Designing an antibody Fv against sporulation initiation phosphotransferase F

The target is sporulation initiation phosphotransferase F from Anatilimnocola aggregata, or possibly one domain of it: MPVIDTNILLVDDDTDTCDSMSDVFMDLGYTVDTAHDGASAVELSGGHHYLLALLDYNMPGMDGLELCRRLKIMRPNIVVALITGFTSITTTGEAAEAGIRCSFLKPVDFSLLMPLVEKIVGNFVSRRSSEGANTC

The starting Fv, with its heavy chain (HC) and light chain (LC) each numbered sequentially: VH: EVKLEESGGGLVQPGGSMKLSCAASGFRLRFVSMDWVRQSPEKGLEWVAEIKNKLFNYATNYAESVKGRFTISRDDSRSVVYLQMNNLKPEDTGIYYCTGYYDQYWGQGTTLTVSS VL: DIVLTQSPASLAVSLGQRATISCRASESLTSNMLQNLNWFQQKAGQPPKFLIYAGDLLDSGVPARFSGSGSGTDFSLIIHPVEEDDTAVYFCQQDKKTPRTFGGGTKLEIK

The predicted pose of the binder on its target:
Amino acid sequence: MPVIDTNILLVDDDTDTCDSMSDVFMDLGYTVDTAHDGASAVELSGGHHYLLALLDYNMPGMDGLELCRRLKIMRPNIVVALITGFTSITTTGEAAEAGIRCSFLKPVDFSLLMPLVEKIVGNFVSRRSSEGANTC
Amino acid sequence: EVKLEESGGGLVQPGGSMKLSCAASGFRLRFVSMDWVRQSPEKGLEWVAEIKNKLFNYATNYAESVKGRFTISRDDSRSVVYLQMNNLKPEDTGIYYCTGYYDQYWGQGTTLTVSS
Amino acid sequence: DIVLTQSPASLAVSLGQRATISCRASESLTSNMLQNLNWFQQKAGQPPKFLIYAGDLLDSGVPARFSGSGSGTDFSLIIHPVEEDDTAVYFCQQDKKTPRTFGGGTKLEIK
Repeated sequence: MPVIDTNILLVDDDTDTCDSMSDVFMDLGYTVDTAHDGASAVELSGGHHYLLALLDYNMPGMDGLELCRRLKIMRPNIVVALITGFTSITTTGEAAEAGIRCSFLKPVDFSLLMPLVEKIVGNFVSRRSSEGANTC
Repeated sequence: EVKLEESGGGLVQPGGSMKLSCAASGFRLRFVSMDWVRQSPEKGLEWVAEIKNKLFNYATNYAESVKGRFTISRDDSRSVVYLQMNNLKPEDTGIYYCTGYYDQYWGQGTTLTVSS
Repeated sequence: DIVLTQSPASLAVSLGQRATISCRASESLTSNMLQNLNWFQQKAGQPPKFLIYAGDLLDSGVPARFSGSGSGTDFSLIIHPVEEDDTAVYFCQQDKKTPRTFGGGTKLEIK
């Protein structure tokens, strides 16, 4: 199957949160796919190359740590950040063992998040926003 | 391709002023936080100033050694970042680089020499 | 300000061998589980080139023979196998606190 390059995968069962954050990222020139559960996120990752995944921890069915483990198997080089309302999970080794690279408490402070986003996906955004940059 | 081109360097006497420019192409400048970083044999690489993107209302930060003397600014419509440098000192001598995406992209640099 | 101390100041490594460059920070570079330590390469007459971020993540297009390791205050850049093109000065940088600061550099020569 062809693989589609997209900057960011955003996974949160709260659709208002996904829409709100996605709008900010798109206004800044990023491409974003959203999913509202772990199964949908795994399916998207089968057809897409994401540089960064932003995962909510507390989701029905598959939590953010289990989703991270699955994404890392599929895409070992993906950077995964956790966005959570739970302080205890952000301070445990369980998140690190799952492959979580960093974590942010809700509500997300974009002044803390955006430097990471720019480092991880900045090159990709530049290539995507260049006029006439085609690859066959 | 992303391209950063600095200009405006040269020789200036202590106490003088100089304005550096950084022309940016290959990306939409307004989405990108931009910085100036300088390099000298004595101090090595030294972050100088930051100007954030529109999301953060173009907030600025400065190294303590240049606060009050240097002003970073941007003109997103012209895709240019500036560094206004006043009351220059010999220790400001060095190569000045414009950087983007938190130092992922660097221009070739422009040399400032502050000497009598 | 966070002080970064690199060692050695210079090293010469035979083609195909391993080069290891150390960076020690005056305080922990960990925040939000992130290791706020980056590596740059600077060849003579060129600006620095971004190599590694977050302690061990390779920038796009950087060869897999470059790797980073470490956490907290102690970090390493490893080049294996070393190639002729790797002759350069290597800098670590922290971005945990403003001002962002750099190490003094390590000169790598291929002998």

All structures and binding effects described here are computed, and none has been measured.

Trial 1 puts leucine in place of HC Phe56 and aspartate in place of HC Tyr101, and is predicted to destabilize the complex greatly. Phe56 rests against the target's Phe110, Ser111 and Met114, while Tyr101 touches its Gly122 and hydrogen-bonds to its Ser126. The variant has no reliable pose. Leucine may cover the oily patch less well, and aspartate may be repelled by target Glu118.

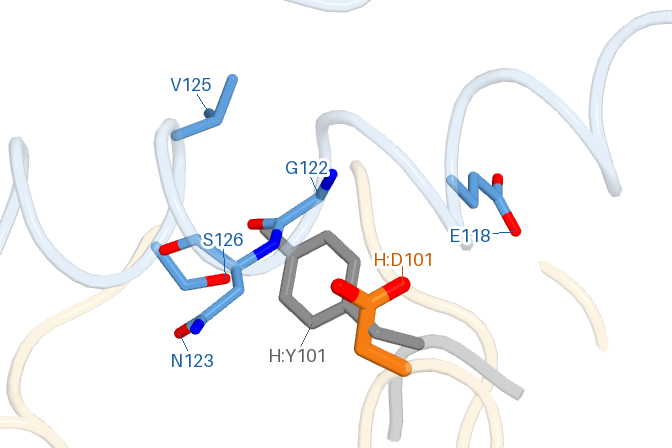
Aspartate in place of HC Tyr101 near target Glu118, Gly122 and Ser126, with the old side chain gray, the new one orange and the target blue. Throughout, dashed lines are the polar contacts of just the one model drawn; some don't hold up in repeat predictions, and the text doesn't count them.

Trial 2 tries threonine in place of HC Ser33 and alanine in place of LC Asp59. The pair is predicted to stabilize the complex and becomes the current lead. In CDR-H1, serine only grazes target Glu118, whereas threonine hydrogen-bonds to it through both backbone and side chain. Alanine gives up a hydrogen bond to target Asn123, so threonine looks the likelier source of the gain, though neither swap is tested alone.

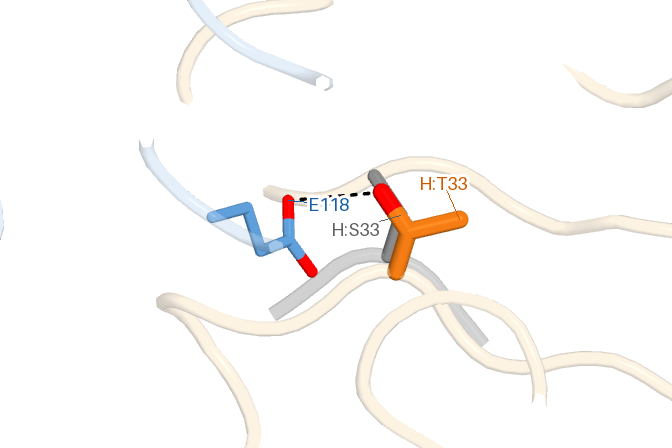
Threonine in place of HC Ser33, beside target Glu118.

In trial 3, asparagine in place of HC Tyr101 and lysine in place of HC Tyr102 are predicted to destabilize the complex severely. These CDR-H3 rings lie along a helical stretch of the target, Tyr101 on Glu118 and Gly122, and Tyr102 on Pro115, Glu118 and Lys119. The variant cannot be placed with confidence, perhaps because lysine offers no flat face and brings positive charge near target Lys119.

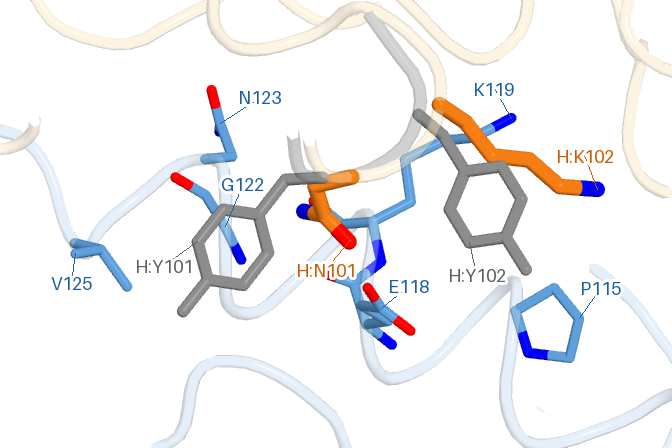
Asparagine and lysine in place of HC Tyr101 and Tyr102, overlaid on the earlier pose near target Pro115, Glu118 and Lys119.

Trial 4 introduces methionine in place of HC Leu55 and arginine in place of HC Tyr102, with a large predicted destabilization. In the current lead, Leu55 makes a hydrophobic contact with target Leu28. No dependable pose shows what replaces it, but trading the Tyr102 ring for a flexible cation is again a plausible cost.

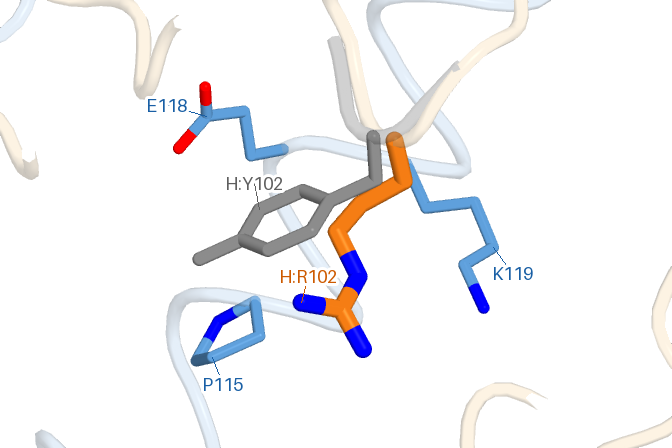
Arginine in place of HC Tyr102, overlaid on the earlier pose beside target Pro115, Glu118 and Lys119.

Alanine in place of HC Phe56 and tyrosine in place of LC Leu58 make up trial 5, which is predicted to destabilize the complex sharply. Leu58 only brushes target Asn123, while Phe56 covers target Phe110, Ser111 and Met114 from CDR-H2. The new contacts are uncertain, but a methyl group probably cannot shield that patch as a ring does.

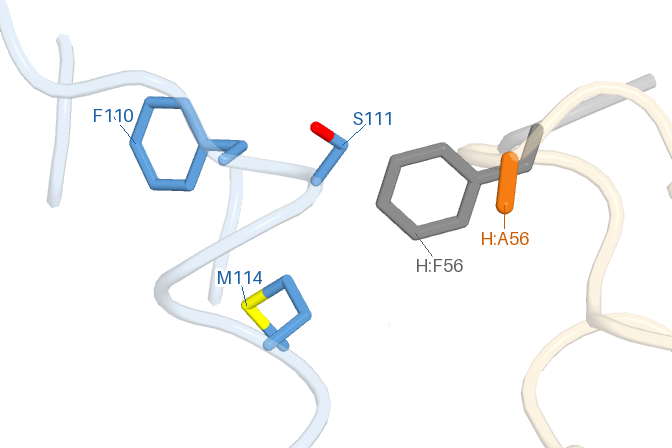
Alanine in place of HC Phe56, with target Phe110, Ser111 and Met114.

Trial 6 combines serine in place of HC Thr33, asparagine in place of HC Tyr101, and glycine in place of both LC Asn32 and LC Met33. The predicted complex is far less stable, with no trustworthy pose. In the current lead's CDR-L1, Asn32 hydrogen-bonds to the backbone of Ser103 in a target strand, and Met33 nestles among target Thr92, Ala95, Ala96, Ile100 and Cys102. Glycines remove those side chains and may loosen the loop, while serine may forfeit the bonds to target Glu118.

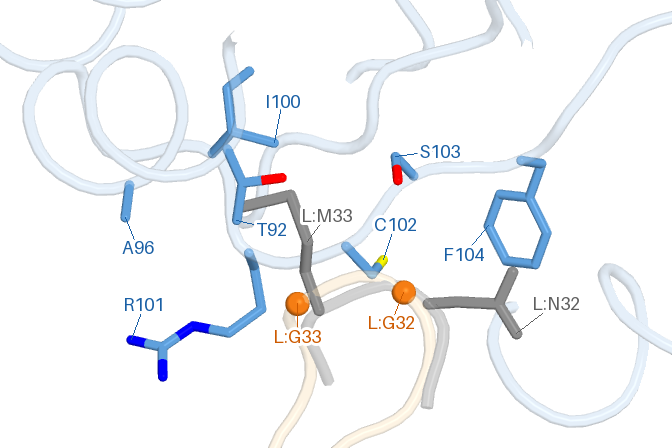
Glycines in place of LC Asn32 and Met33, overlaid on the earlier pose near target Ala96, Ile100 and Ser103.

Trial 7 changes CDR-L2, with glutamate in place of LC Asp56 and valine in place of LC Leu58. It is predicted to destabilize the complex strongly. Asp56 forms a salt bridge with target Arg101, and Leu58 is peripheral. Glutamate keeps the charge, so its extra length or valine's effect on loop shape could be responsible. The pose is too uncertain to tell.

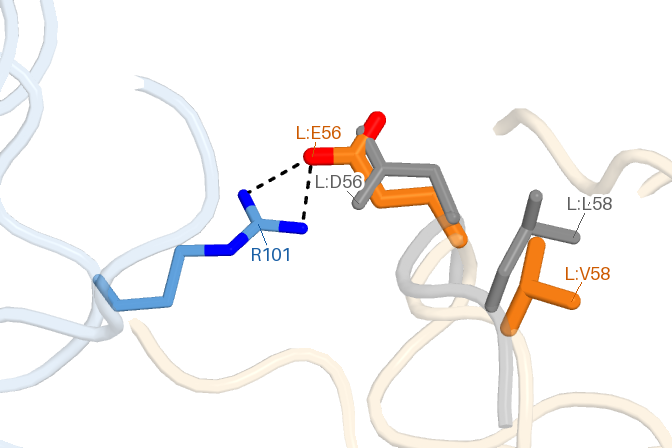
Glutamate and valine in place of LC Asp56 and Leu58, near target Arg101.

With asparagine in place of HC Val32 and lysine in place of HC Tyr102, trial 8 is predicted to destabilize the complex greatly. Val32 hardly reaches target Glu118. No clear pose emerges, as in the earlier trials with a cation at HC position 102, which adds to the suspicion that its ring matters.

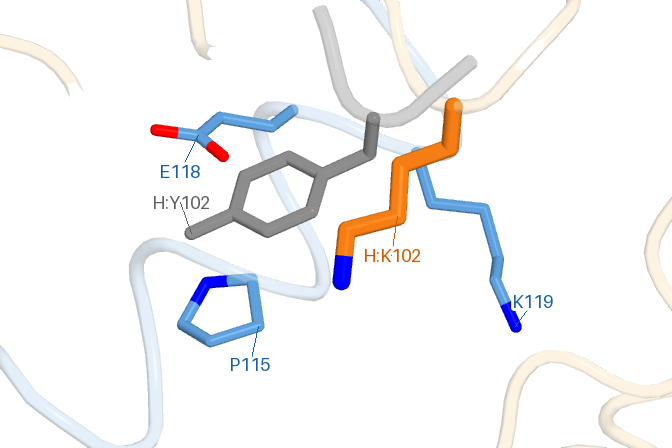
Lysine in place of HC Tyr102, with target Pro115, Glu118 and Lys119.

Trial 9 uses alanine in place of HC Leu55 and lysine in place of LC Asn38, and the predicted destabilization is large. Alanine still touches target Leu28, and neither residue at LC position 38 steadily contacts the target, so the local contacts explain little. The effect may be indirect: HC Phe56 loses target Phe110, LC Leu34 loses target Arg101, and LC Ser60 no longer rests on target Asn123.

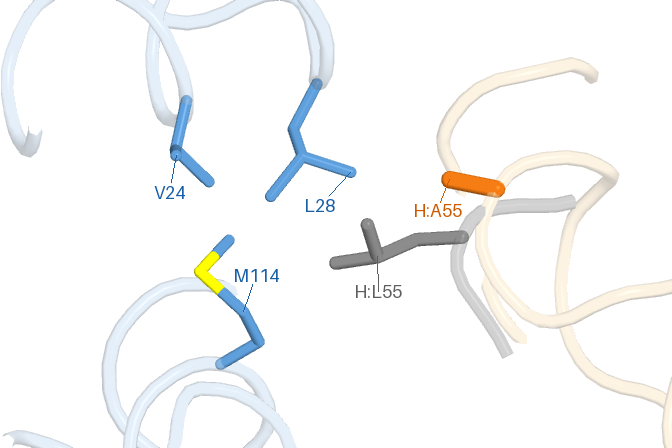
Alanine in place of HC Leu55, near target Val24, Leu28 and Met114.

Trial 10 brings tyrosine in place of HC Phe31, arginine in place of LC Asn32, valine in place of LC Leu34 and serine in place of LC Asp56. Together they are predicted to destabilize the complex severely, leaving no reliable pose. Phe31 lies on target Leu28 and Gly29, and Leu34 on target Arg101, Cys102 and Leu116. Serine cannot keep the salt bridge to Arg101, and the added arginine may repel that same target residue.

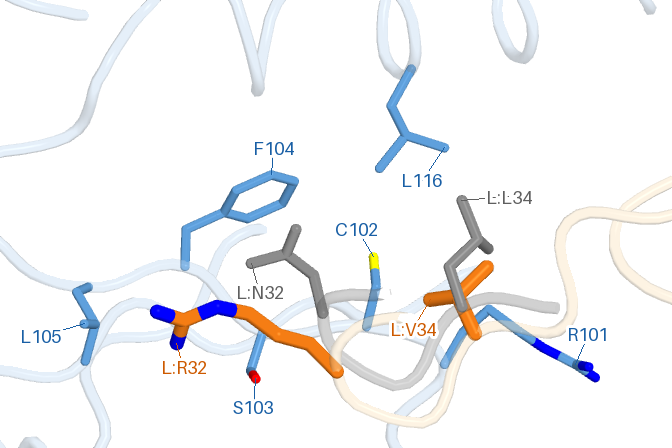
Arginine and valine in place of LC Asn32 and Leu34, overlaid on the earlier pose near target Arg101, Cys102 and Ser103.

Trial 11 has glycine in place of both HC Thr33 and HC Asn57, arginine in place of HC Gln104 and isoleucine in place of LC Met33. The complex is predicted to be much less stable, and its geometry is unresolved. Asn57 has no steady target contact to lose, but Thr33's side-chain bond to target Glu118 goes. Arginine may repel target Lys119, which Gln104 lies against, and branched isoleucine may fit methionine's niche poorly.

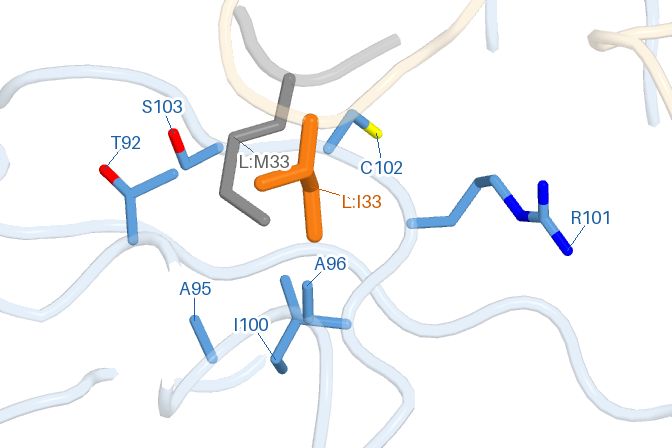
Isoleucine in place of LC Met33, overlaid on the earlier pose among target Ala95, Ala96, Ile100 and Cys102.

In trial 12, alanine in place of HC Tyr101 and leucine in place of HC Gln104 are predicted to stabilize the complex, and both join the current lead. Alanine keeps contact with target Glu118, so the ring here appears dispensable. Leucine gives up glutamine's hydrogen bonds to the backbone of target Lys119 and Asn123, and lies across Lys119, Gly122 and Asn123. Nonpolar packing may suit this surface better. Elsewhere, HC Leu55 gains target Phe110, LC Phe50 gains target Lys119 and LC Tyr53 gains target Leu116.

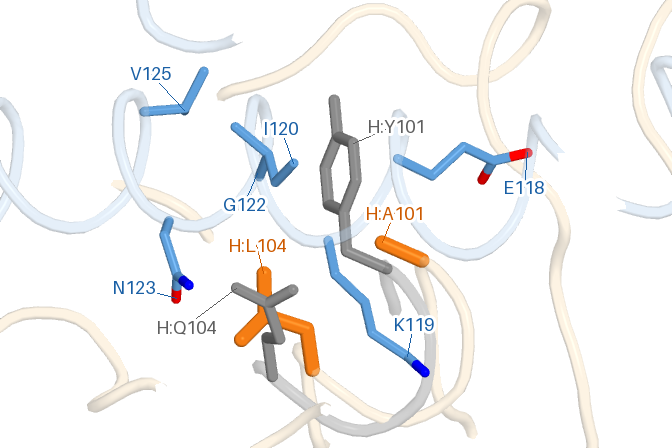
Alanine and leucine in place of HC Tyr101 and Gln104, with target Glu118, Lys119, Gly122 and Asn123.

Trial 13 puts tyrosine in place of both HC Phe31 and HC Asn53, isoleucine in place of HC Val32 and phenylalanine in place of HC Tyr102. It is predicted to destabilize the complex markedly, falling far behind the current lead. Tyr31 loses target Gly29, Phe102 loses target Lys119, and Ile32 still only skims target Glu118. HC Tyr53 keeps a hydrogen bond to Glu118 and reaches target Leu28. The added bulk may displace neighbors, since HC Thr33 loses its backbone bond to Glu118 and HC Leu55 slips off target Val24 and Phe110.

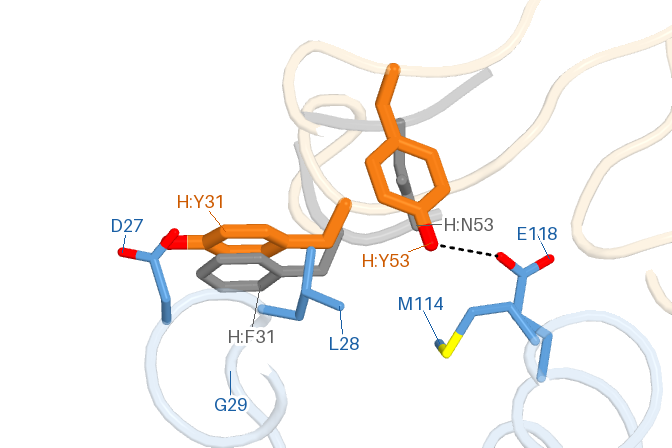
Tyrosines in place of HC Phe31 and Asn53, near target Leu28, Gly29 and Glu118.

Trial 14 tests asparagine in place of HC Arg28, alanine in place of HC Phe31, glutamine in place of LC Ser31 and leucine in place of LC Thr98. The set is predicted to stabilize the complex and becomes the current lead. Where arginine has no steady partner, Asn28 hydrogen-bonds to the backbone of target Leu28. Ala31 trades the ring's contacts for packing and a backbone hydrogen bond with target Tyr30, and HC Arg30 now bonds to the backbone of target Asp27. Smaller side chains may let CDR-H1 settle closer. LC Gln31 just grazes target Leu112 and LC Leu98 makes no lasting contact, so their share is unclear.

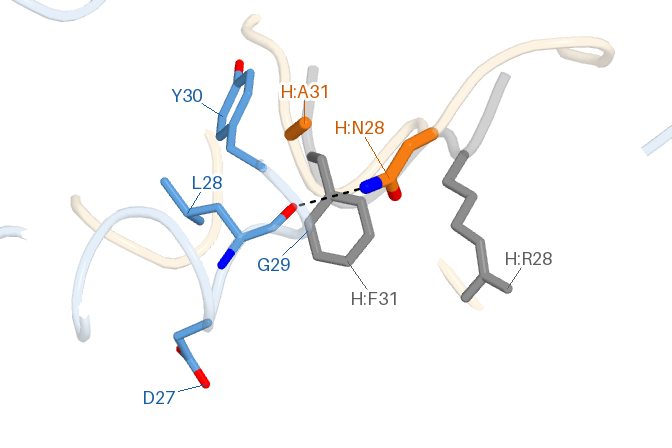
Asparagine and alanine in place of HC Arg28 and Phe31, beside target Asp27, Leu28, Gly29 and Tyr30.

Asparagine in place of HC Ala101 and glycine in place of LC Met33, in trial 15, are predicted to destabilize the complex. Asparagine adds a hydrogen bond to the backbone of target Glu118. Glycine, however, vacates the niche formed by target Ala95, Ala96, Ile100 and Cys102, and LC Asn32 loses its side-chain bond to target Ser103. Those losses probably outweigh the new bond.

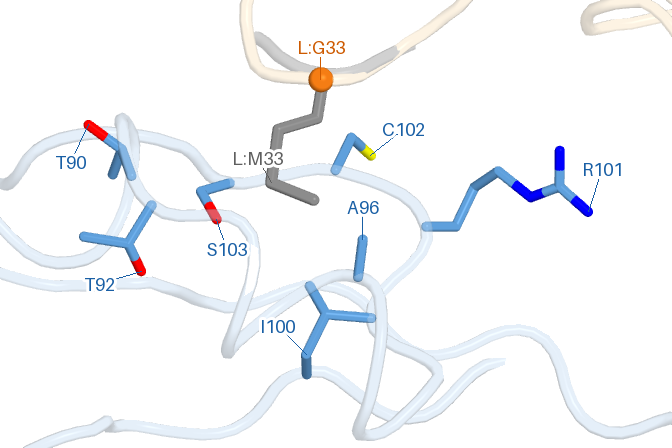
Glycine in place of LC Met33, near target Ala96, Ile100, Cys102 and Ser103.

The best design overall comes from trial 14. It carries the swaps of trials 2, 12 and 14, and its modelled complex is far more stable than the starting one, with a confidently predicted interface.

Its sequence: VH: EVKLEESGGGLVQPGGSMKLSCAASGFNLRAVTMDWVRQSPEKGLEWVAEIKNKLFNYATNYAESVKGRFTISRDDSRSVVYLQMNNLKPEDTGIYYCTGAYDLYWGQGTTLTVSS VL: DIVLTQSPASLAVSLGQRATISCRASESLTQNMLQNLNWFQQKAGQPPKFLIYAGDLLASGVPARFSGSGSGTDFSLIIHPVEEDDTAVYFCQQDKKLPRTFGGGTKLEIK

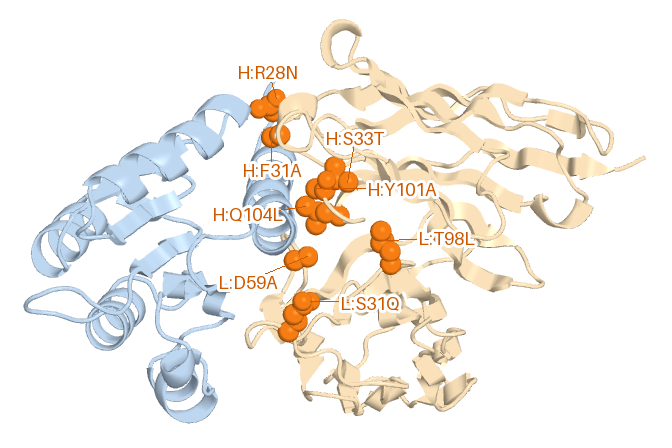
The whole final complex, with the target pale blue, the binder pale orange and side chains that differ from the start as orange spheres.

Because the swaps always come in groups, lessons about single positions remain inferences. Along the target's helical surface from Pro115 to Asn123, the predictions favor a hydrogen-bonding threonine at HC 33, a small alanine at HC 101, tyrosine at HC 102 and nonpolar leucine at HC 104. They favor the large hydrophobic HC Leu55 and Phe56 over target Phe110 and Met114, and the compact HC Asn28 and Ala31 beside target Asp27 to Tyr30. On the LC, they favor Asn32 bonded to the target strand, Met33 filling the niche beside it, and Asp56 paired with target Arg101.

The predictions disfavor designs that put positive charge at HC 102 or 104 near target Lys119, add bulk around HC 31 and 53, shrink HC Leu55, HC Phe56 or LC Met33, or alter the salt-bridging LC Asp56.